Interviewer: The target is a 2Fe-2S ferredoxin-type domain-containing protein from Vibrio: MFEFKPSLITIDEQSTVIQADEKNLVELASRVGVRIPAPCLKNKRKHGCCRACLVEVDGAQTYACSAKPKPNTEVIVDREDLKQIRKESIRDFKQNVKSRKTQACQY

The starting minibinder is: SNGNLLKKPTKKDLKEETKEFKKEAKERMKDPRKIEIAVLMFKQMWEQGIEQGATQKDVYEQVEKHLGQ

Predicted complex (target, then binder):
């Protein structure tokens, strides 16, 4: 017996349908025009984890690059406290790359 | 779709069935955002039908239930 389970998600007050090929929140957000920085993914994490993809999912801080989209959740990207943390994470990641340090990915 | 109602949905048919669904959705709706969401839901229903071993009849029943006419 077939039962359809709708997969809707809200990101920055924008609702959309989760697509099966979207493996993380960075990919989903990109499709709807929401930019989440993830510089470590651009280099396939050769320099470790950047922690720059911080978002909030249903009130919990989450790293979007390792989080699968889940139905009926609310994702907040564009909020000043989150943006500030992401800026600091990007700054730290760039410094670690320059000094040839790596950060283990905790997620 | 006028085929055998017990026929299973396939990935080969998805592109053409989606095109036909989108054409019909545009006749009922004017908001491009709502049309996009409806088309994405149709694709998801078709893909879940494949995964659950449904018939095309089963898929179109869910399309009617969730995306209505």
């Amino acid at each position: 017996m077939f039962e359809f389970k709708p997969s809707l998600i809200t990101i920055d007050e924008q609702s959309t349908v989760i697509q099966a090929d979207e493996k993380n929140l960075v990919e989903l957000a990109s499709r709807v025009g929401v930019r989440i920085p993830a510089p470590c993914l651009k280099n396939k994490r050769k320099h470790g984890c950047c922690r720059a993809c911080l978002v909030e999912v249903d009130g919990a801080q989450t790293y979007a690059c390792s989080a699968k989209p889940k139905p009926n959740t609310e994702v907040i990207v564009d909020r000043e406290d989150l943006k500030q943390i992401r800026k600091e994470s990007i700054r730290d990641f760039k410094q670690n790359v320059k000094s040839r340090k790596t950060q283990a990915c905790q997620y | 779709s006028n085929g055998n109602l017990l026929k299973k949905p396939t990935k080969k048919d998805l592109k053409e069935e989606t095109k036909e669904f989108k054409k019909e959705a545009k006749e009922r709706m004017k908001d491009p955002r709502k049309i996009e969401i409806a088309v994405l839901m149709f694709k998801q229903m078709w893909e879940q039908g494949i995964e659950q071993g449904a018939t095309q009849k089963d898929v179109y029943e869910q399309v009617e239930k969730h995306l209505g006419q």

Designer: All structures and binding outcomes here are computed predictions, not measurements.

Interviewer: Is H66V in the binder likely to reinforce the interaction?

Designer: No, predicted binding is about the same. On helix 3, valine rests against target F4 as histidine does, so that contact seems not to need a ring. The starting design remains the parent sequence.

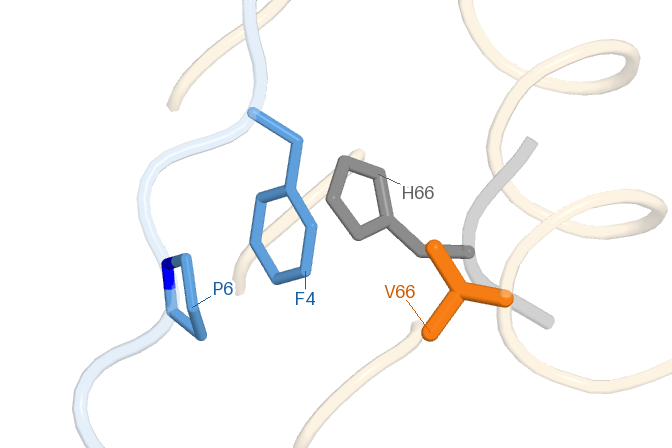
H66V beside target F4 and P6, with the old side chain gray, the new one orange and target residues blue. Each close-up shows one of several predicted models, with close polar atoms joined by dashes; the discussion ignores those that don't recur across predictions.

Interviewer: Does Q48M+A54M favour or disfavour binding?

Designer: It disfavours predicted binding. Binder Q48, on helix 2, hydrogen-bonds to the backbone of target K5, while loop residue A54 touches target F2. Methionine cannot replace that bond, but the mutant has no reliable placement, and either substitution could be responsible.

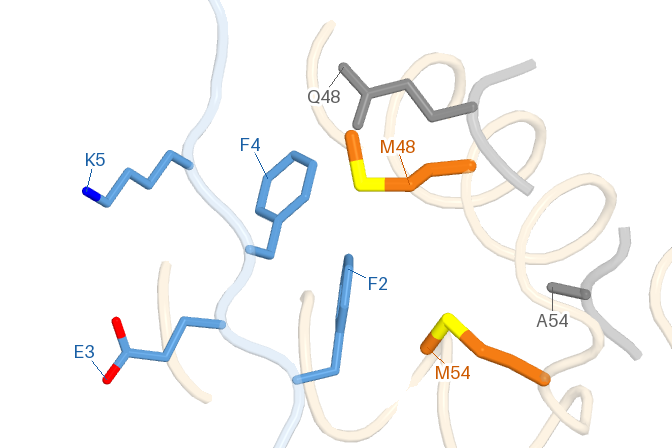
Q48M+A54M with target F2, F4 and K5.

Interviewer: Does R33G+Q44E+G49E+Q62H bind more tightly than the parent sequence?

Designer: No, it is predicted to bind less tightly. Binder R33, Q44 and Q62 all hydrogen-bond to the target backbone in the parent sequence, and G49 grazes target F2. Disturbing those bonds may matter, though the new contacts are uncertain.

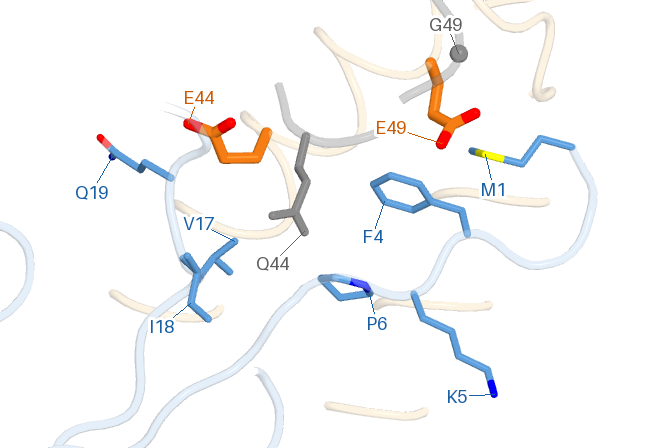
Q44E+G49E with target F4, P6, V17 and I18.

Interviewer: Is M45L an upgrade or a downgrade?

Designer: A predicted upgrade, and it becomes the parent sequence. On helix 2, methionine touches target F4, whereas leucine reaches both F4 and P6. Its compact, branched end plausibly fits these two rings better. Neighbours adjust too: binder I37 gains contact with target S15, and Q44 adds a hydrogen bond to target S7, although M41 and Q44 leave target F4.

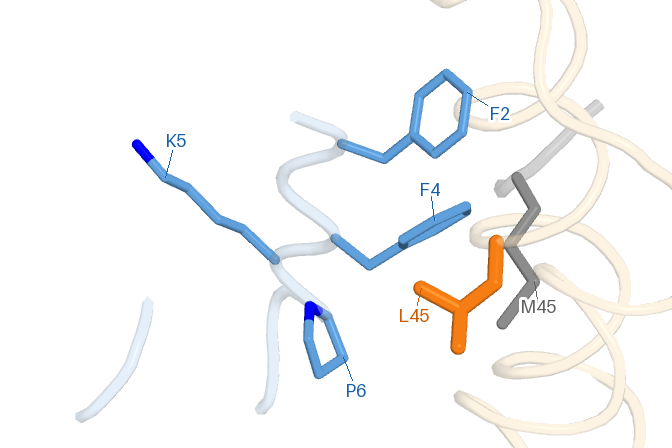
M45L with target F2, F4 and P6.

Interviewer: Is I37V+L40V+L45M+D58N likely to strengthen the interaction?

Designer: No, it is predicted to undermine it severely, leaving no dependable pose. It reverses the helpful leucine substitution and shortens the side chains meeting target S15 and V17. It also alters binder D58, beside target F2 and F4, so the blame cannot be divided.

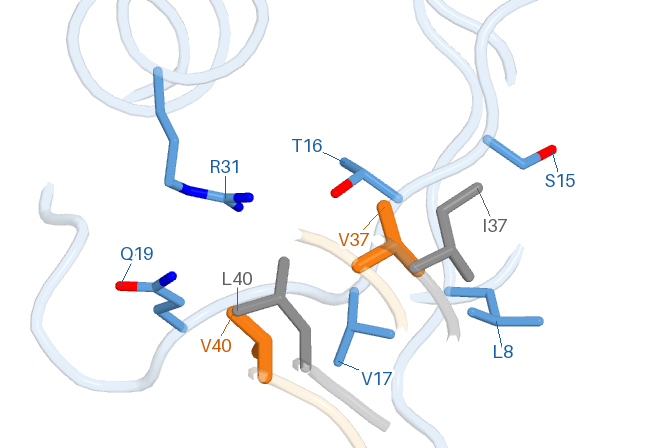
I37V+L40V with target S15, T16 and V17.

Interviewer: How does R33T+Q44F+L45Y+V59W affect binding?

Designer: It strongly disfavours predicted binding. Phenylalanine cannot make binder Q44's hydrogen bonds to target S7, and larger rings at binder positions 45 and 59 may crowd target F4. With no trustworthy pose, that remains an inference.

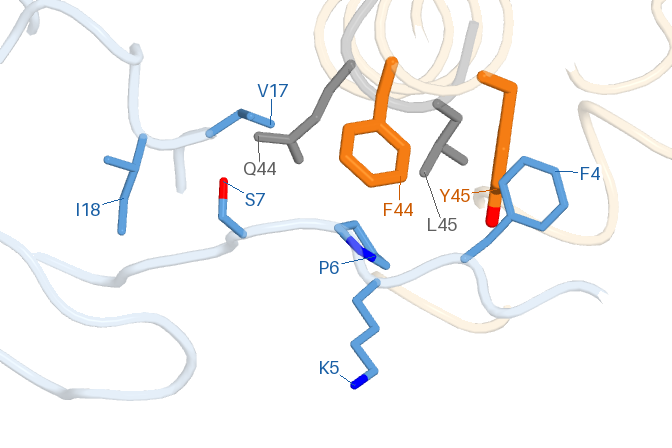
Q44F+L45Y laid onto the parent sequence's pose, with target F4, P6 and S7.

Interviewer: Does D58H+H66R bind more tightly?

Designer: No, less tightly in the prediction. Both binder sites lie on helix 3. Histidine keeps aspartate's contacts with target F2 and F4, while arginine still touches target P6 and adds a hydrogen bond to the backbone of target F4. These contacts don't explain the decline.

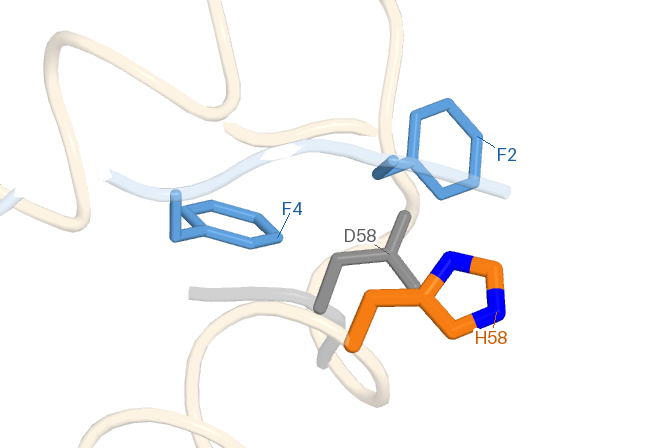
D58H with target F2 and F4.

Interviewer: Is R33K+L40S+G49Y+H66N an upgrade or a downgrade?

Designer: A large predicted downgrade, with the binder's placement unresolved. Small, polar serine may forfeit binder L40's hydrophobic contact with target V17, and tyrosine may not fit where G49 skims target F4. Neither effect is isolated.

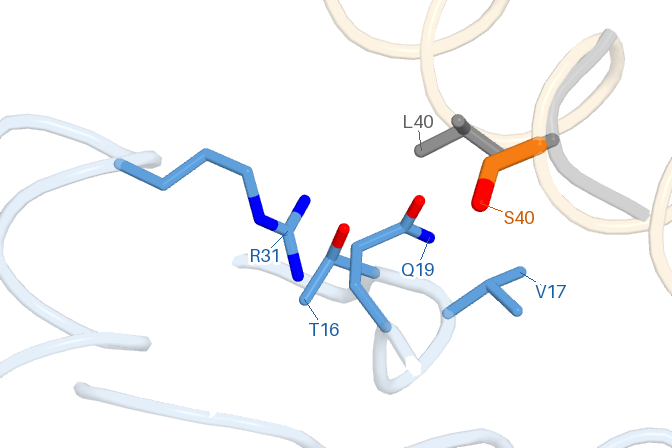
L40S laid onto the parent sequence's pose, with target T16, V17 and Q19.

Interviewer: Is D58H alone likely to reinforce the interaction?

Designer: No, predicted binding stays much as it is, and the parent sequence stands. Either side chain lies against target F2 and F4, though binder Q44 loses contact with target V17. This suggests the earlier pair suffers from H66R or from the combination.

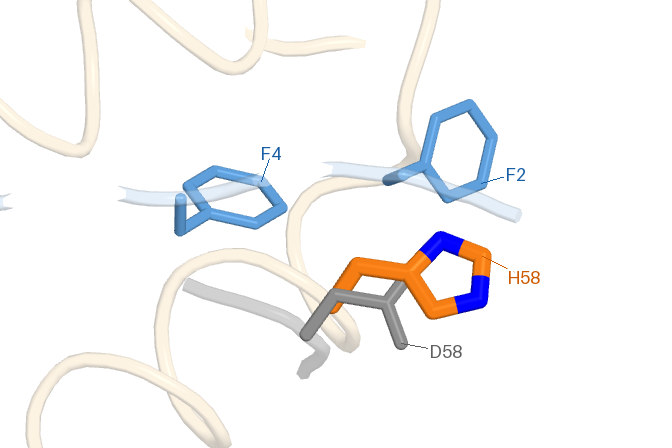
D58H beside target F2 and F4.

Interviewer: Does R33H+M41Y+Q44R+Q52Y favour binding?

Designer: It heavily disfavours predicted binding, and no clear pose emerges. In the parent sequence, binder M41 touches target L8, while Q44 and Q52 hydrogen-bond to target S7 and E3, respectively. Bulkier replacements may be unable to reproduce that geometry.

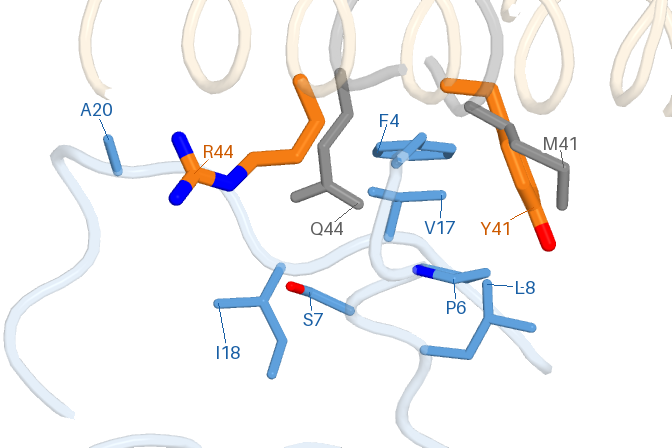
M41Y+Q44R with target P6, S7, L8 and V17.

Interviewer: Does M41R+L45H+Q48S+A54D hold the target more tightly?

Designer: No, it is expected to bind far less tightly. Polar or charged groups replace nonpolar ones facing target L8, F4, P6 and F2, and serine may be too short to reach the backbone of target K5. The mutant's own contacts cannot be assigned reliably.

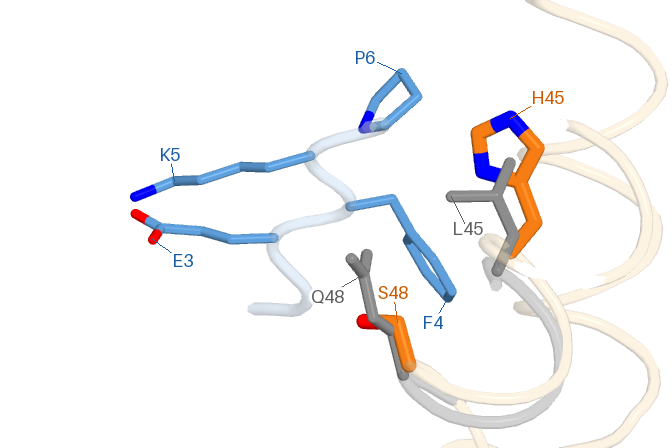
L45H+Q48S laid onto the parent sequence's pose, with target F4, K5 and P6.

Interviewer: Is L45R a step up or down?

Designer: A step down in predicted binding. Arginine keeps leucine's contact with target F4 but loses P6, and binder Q52 lets go of target F2 and E3. A long, charged side chain seems poorly suited to this nonpolar patch.

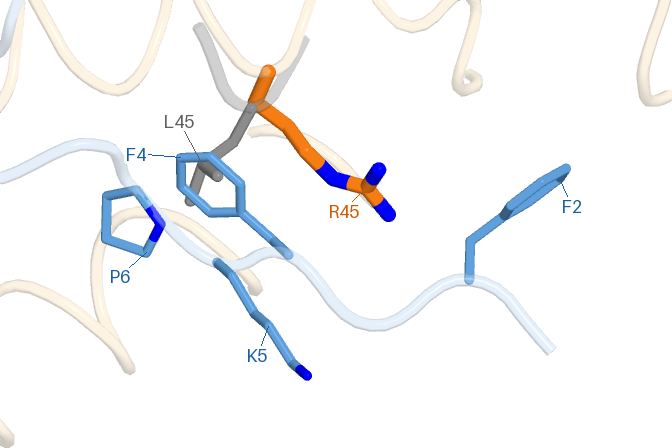
L45R with target F2, F4 and P6.

Interviewer: Is I37L+H66R likely to reinforce the interaction?

Designer: Yes, it is predicted to, and this mutant becomes the parent sequence. On helix 2, leucine extends isoleucine's contact with target S15 to include T16, and binder R33 now meets target Q14. Binder R66 keeps the contact with target P6 and bonds to the backbone of target F4. That bond also appears in the unfavourable D58H+H66R, so I37L may be the helpful change, but no mutant isolates it.

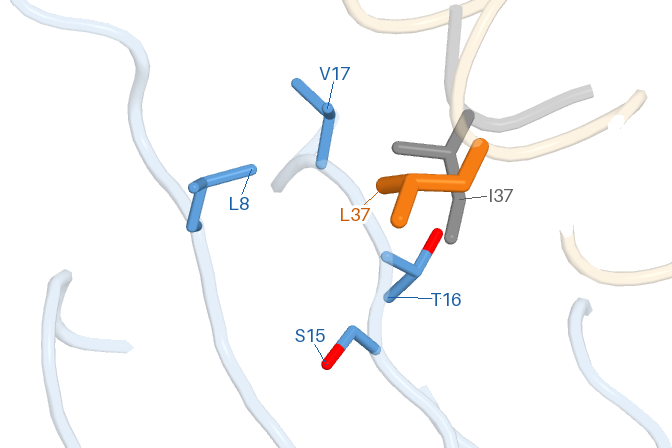
I37L with target S15, T16 and V17.

Interviewer: Does N2P+L45I favour or disfavour binding?

Designer: It disfavours modelled binding. Binder position 2 has no consistent target contact either way. Isoleucine at 45 touches target F2 and F4 instead of F4 and P6, and binder Q44 loses a hydrogen bond to target S7. Branching nearer the backbone may fit less well, although the proline could also contribute.

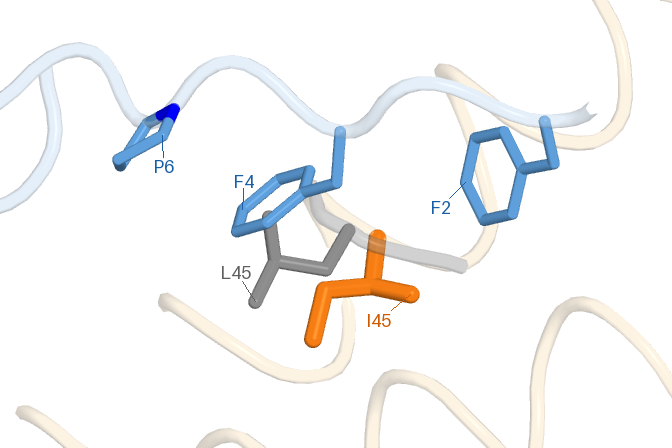
L45I with target F2, F4 and P6.

Interviewer: Does E17V+K30T+D58H+Q62A bind more tightly?

Designer: Yes, more tightly in the prediction, so all four substitutions enter the parent sequence. Binder positions 17, on helix 1, and 30, in a loop, make no lasting target contact before or after. Position 58 still touches target F2 and F4, and alanine at 62 keeps glutamine's contact with target F4. A small nonpolar group may suit that ring, but the contacts don't account for the gain.

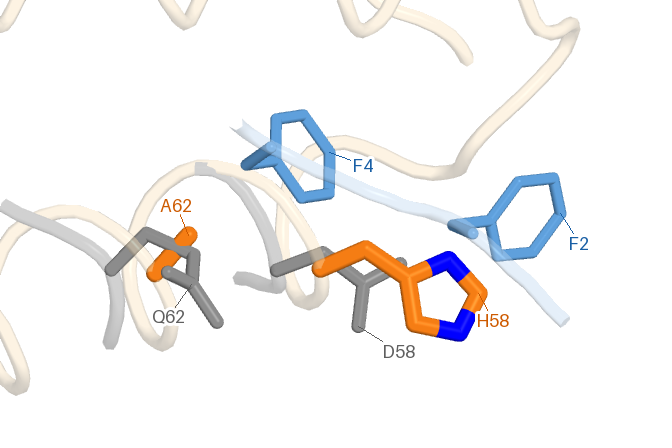
D58H+Q62A with target F2 and F4.

Interviewer: Is R33L an upgrade or a downgrade?

Designer: A large predicted downgrade, without a credible pose. Binder R33, on helix 2, lies against target Q14, a polar neighbour that may suit arginine's reach and charge. Glycine, threonine, lysine and histidine here also appear in poorer mutants, though always alongside other substitutions.

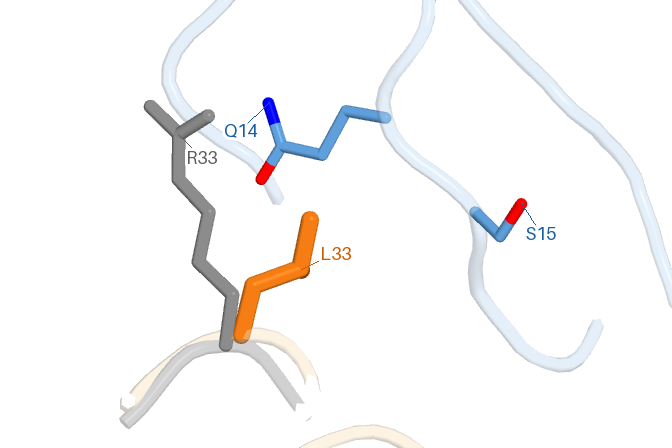
R33L laid onto the parent sequence's pose, with target Q14 and S15.

Interviewer: Which design is best overall?

Designer: The one carrying E17V+K30T+I37L+M45L+D58H+Q62A+H66R, which has a confidently modelled interface and far better predicted binding than the start: SNGNLLKKPTKKDLKEVTKEFKKEAKERMTDPRKIELAVLMFKQLWEQGIEQGATQKHVYEAVEKRLGQ

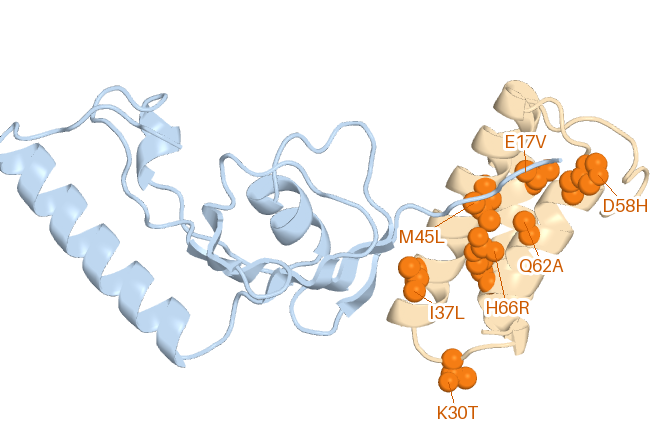
The whole final complex, with the target pale blue, the binder pale orange and side chains that differ from the start as orange spheres.

Interviewer: What does this target want from a binder?

Designer: The predictions favour nonpolar cover for target F2, F4 and P6. The clearest preference is leucine at binder position 45, which reaches target P6 where methionine, arginine and isoleucine do not. Binder A54, H58, V59 and A62 line the same patch, while L37 and L40 cover target S15 to V17.

They also favour keeping arginine at binder position 33, and glutamines at 44, 48 and 52, whose amides bond to the backbone of target S7, K5 and E3. Those glutamines change only in combinations, so their individual value is inferred, and the benefit of binder R66 is uncertain. The things to avoid appear to be charge on the nonpolar patch, bulky rings crowding target F4, and shorter side chains facing target V17.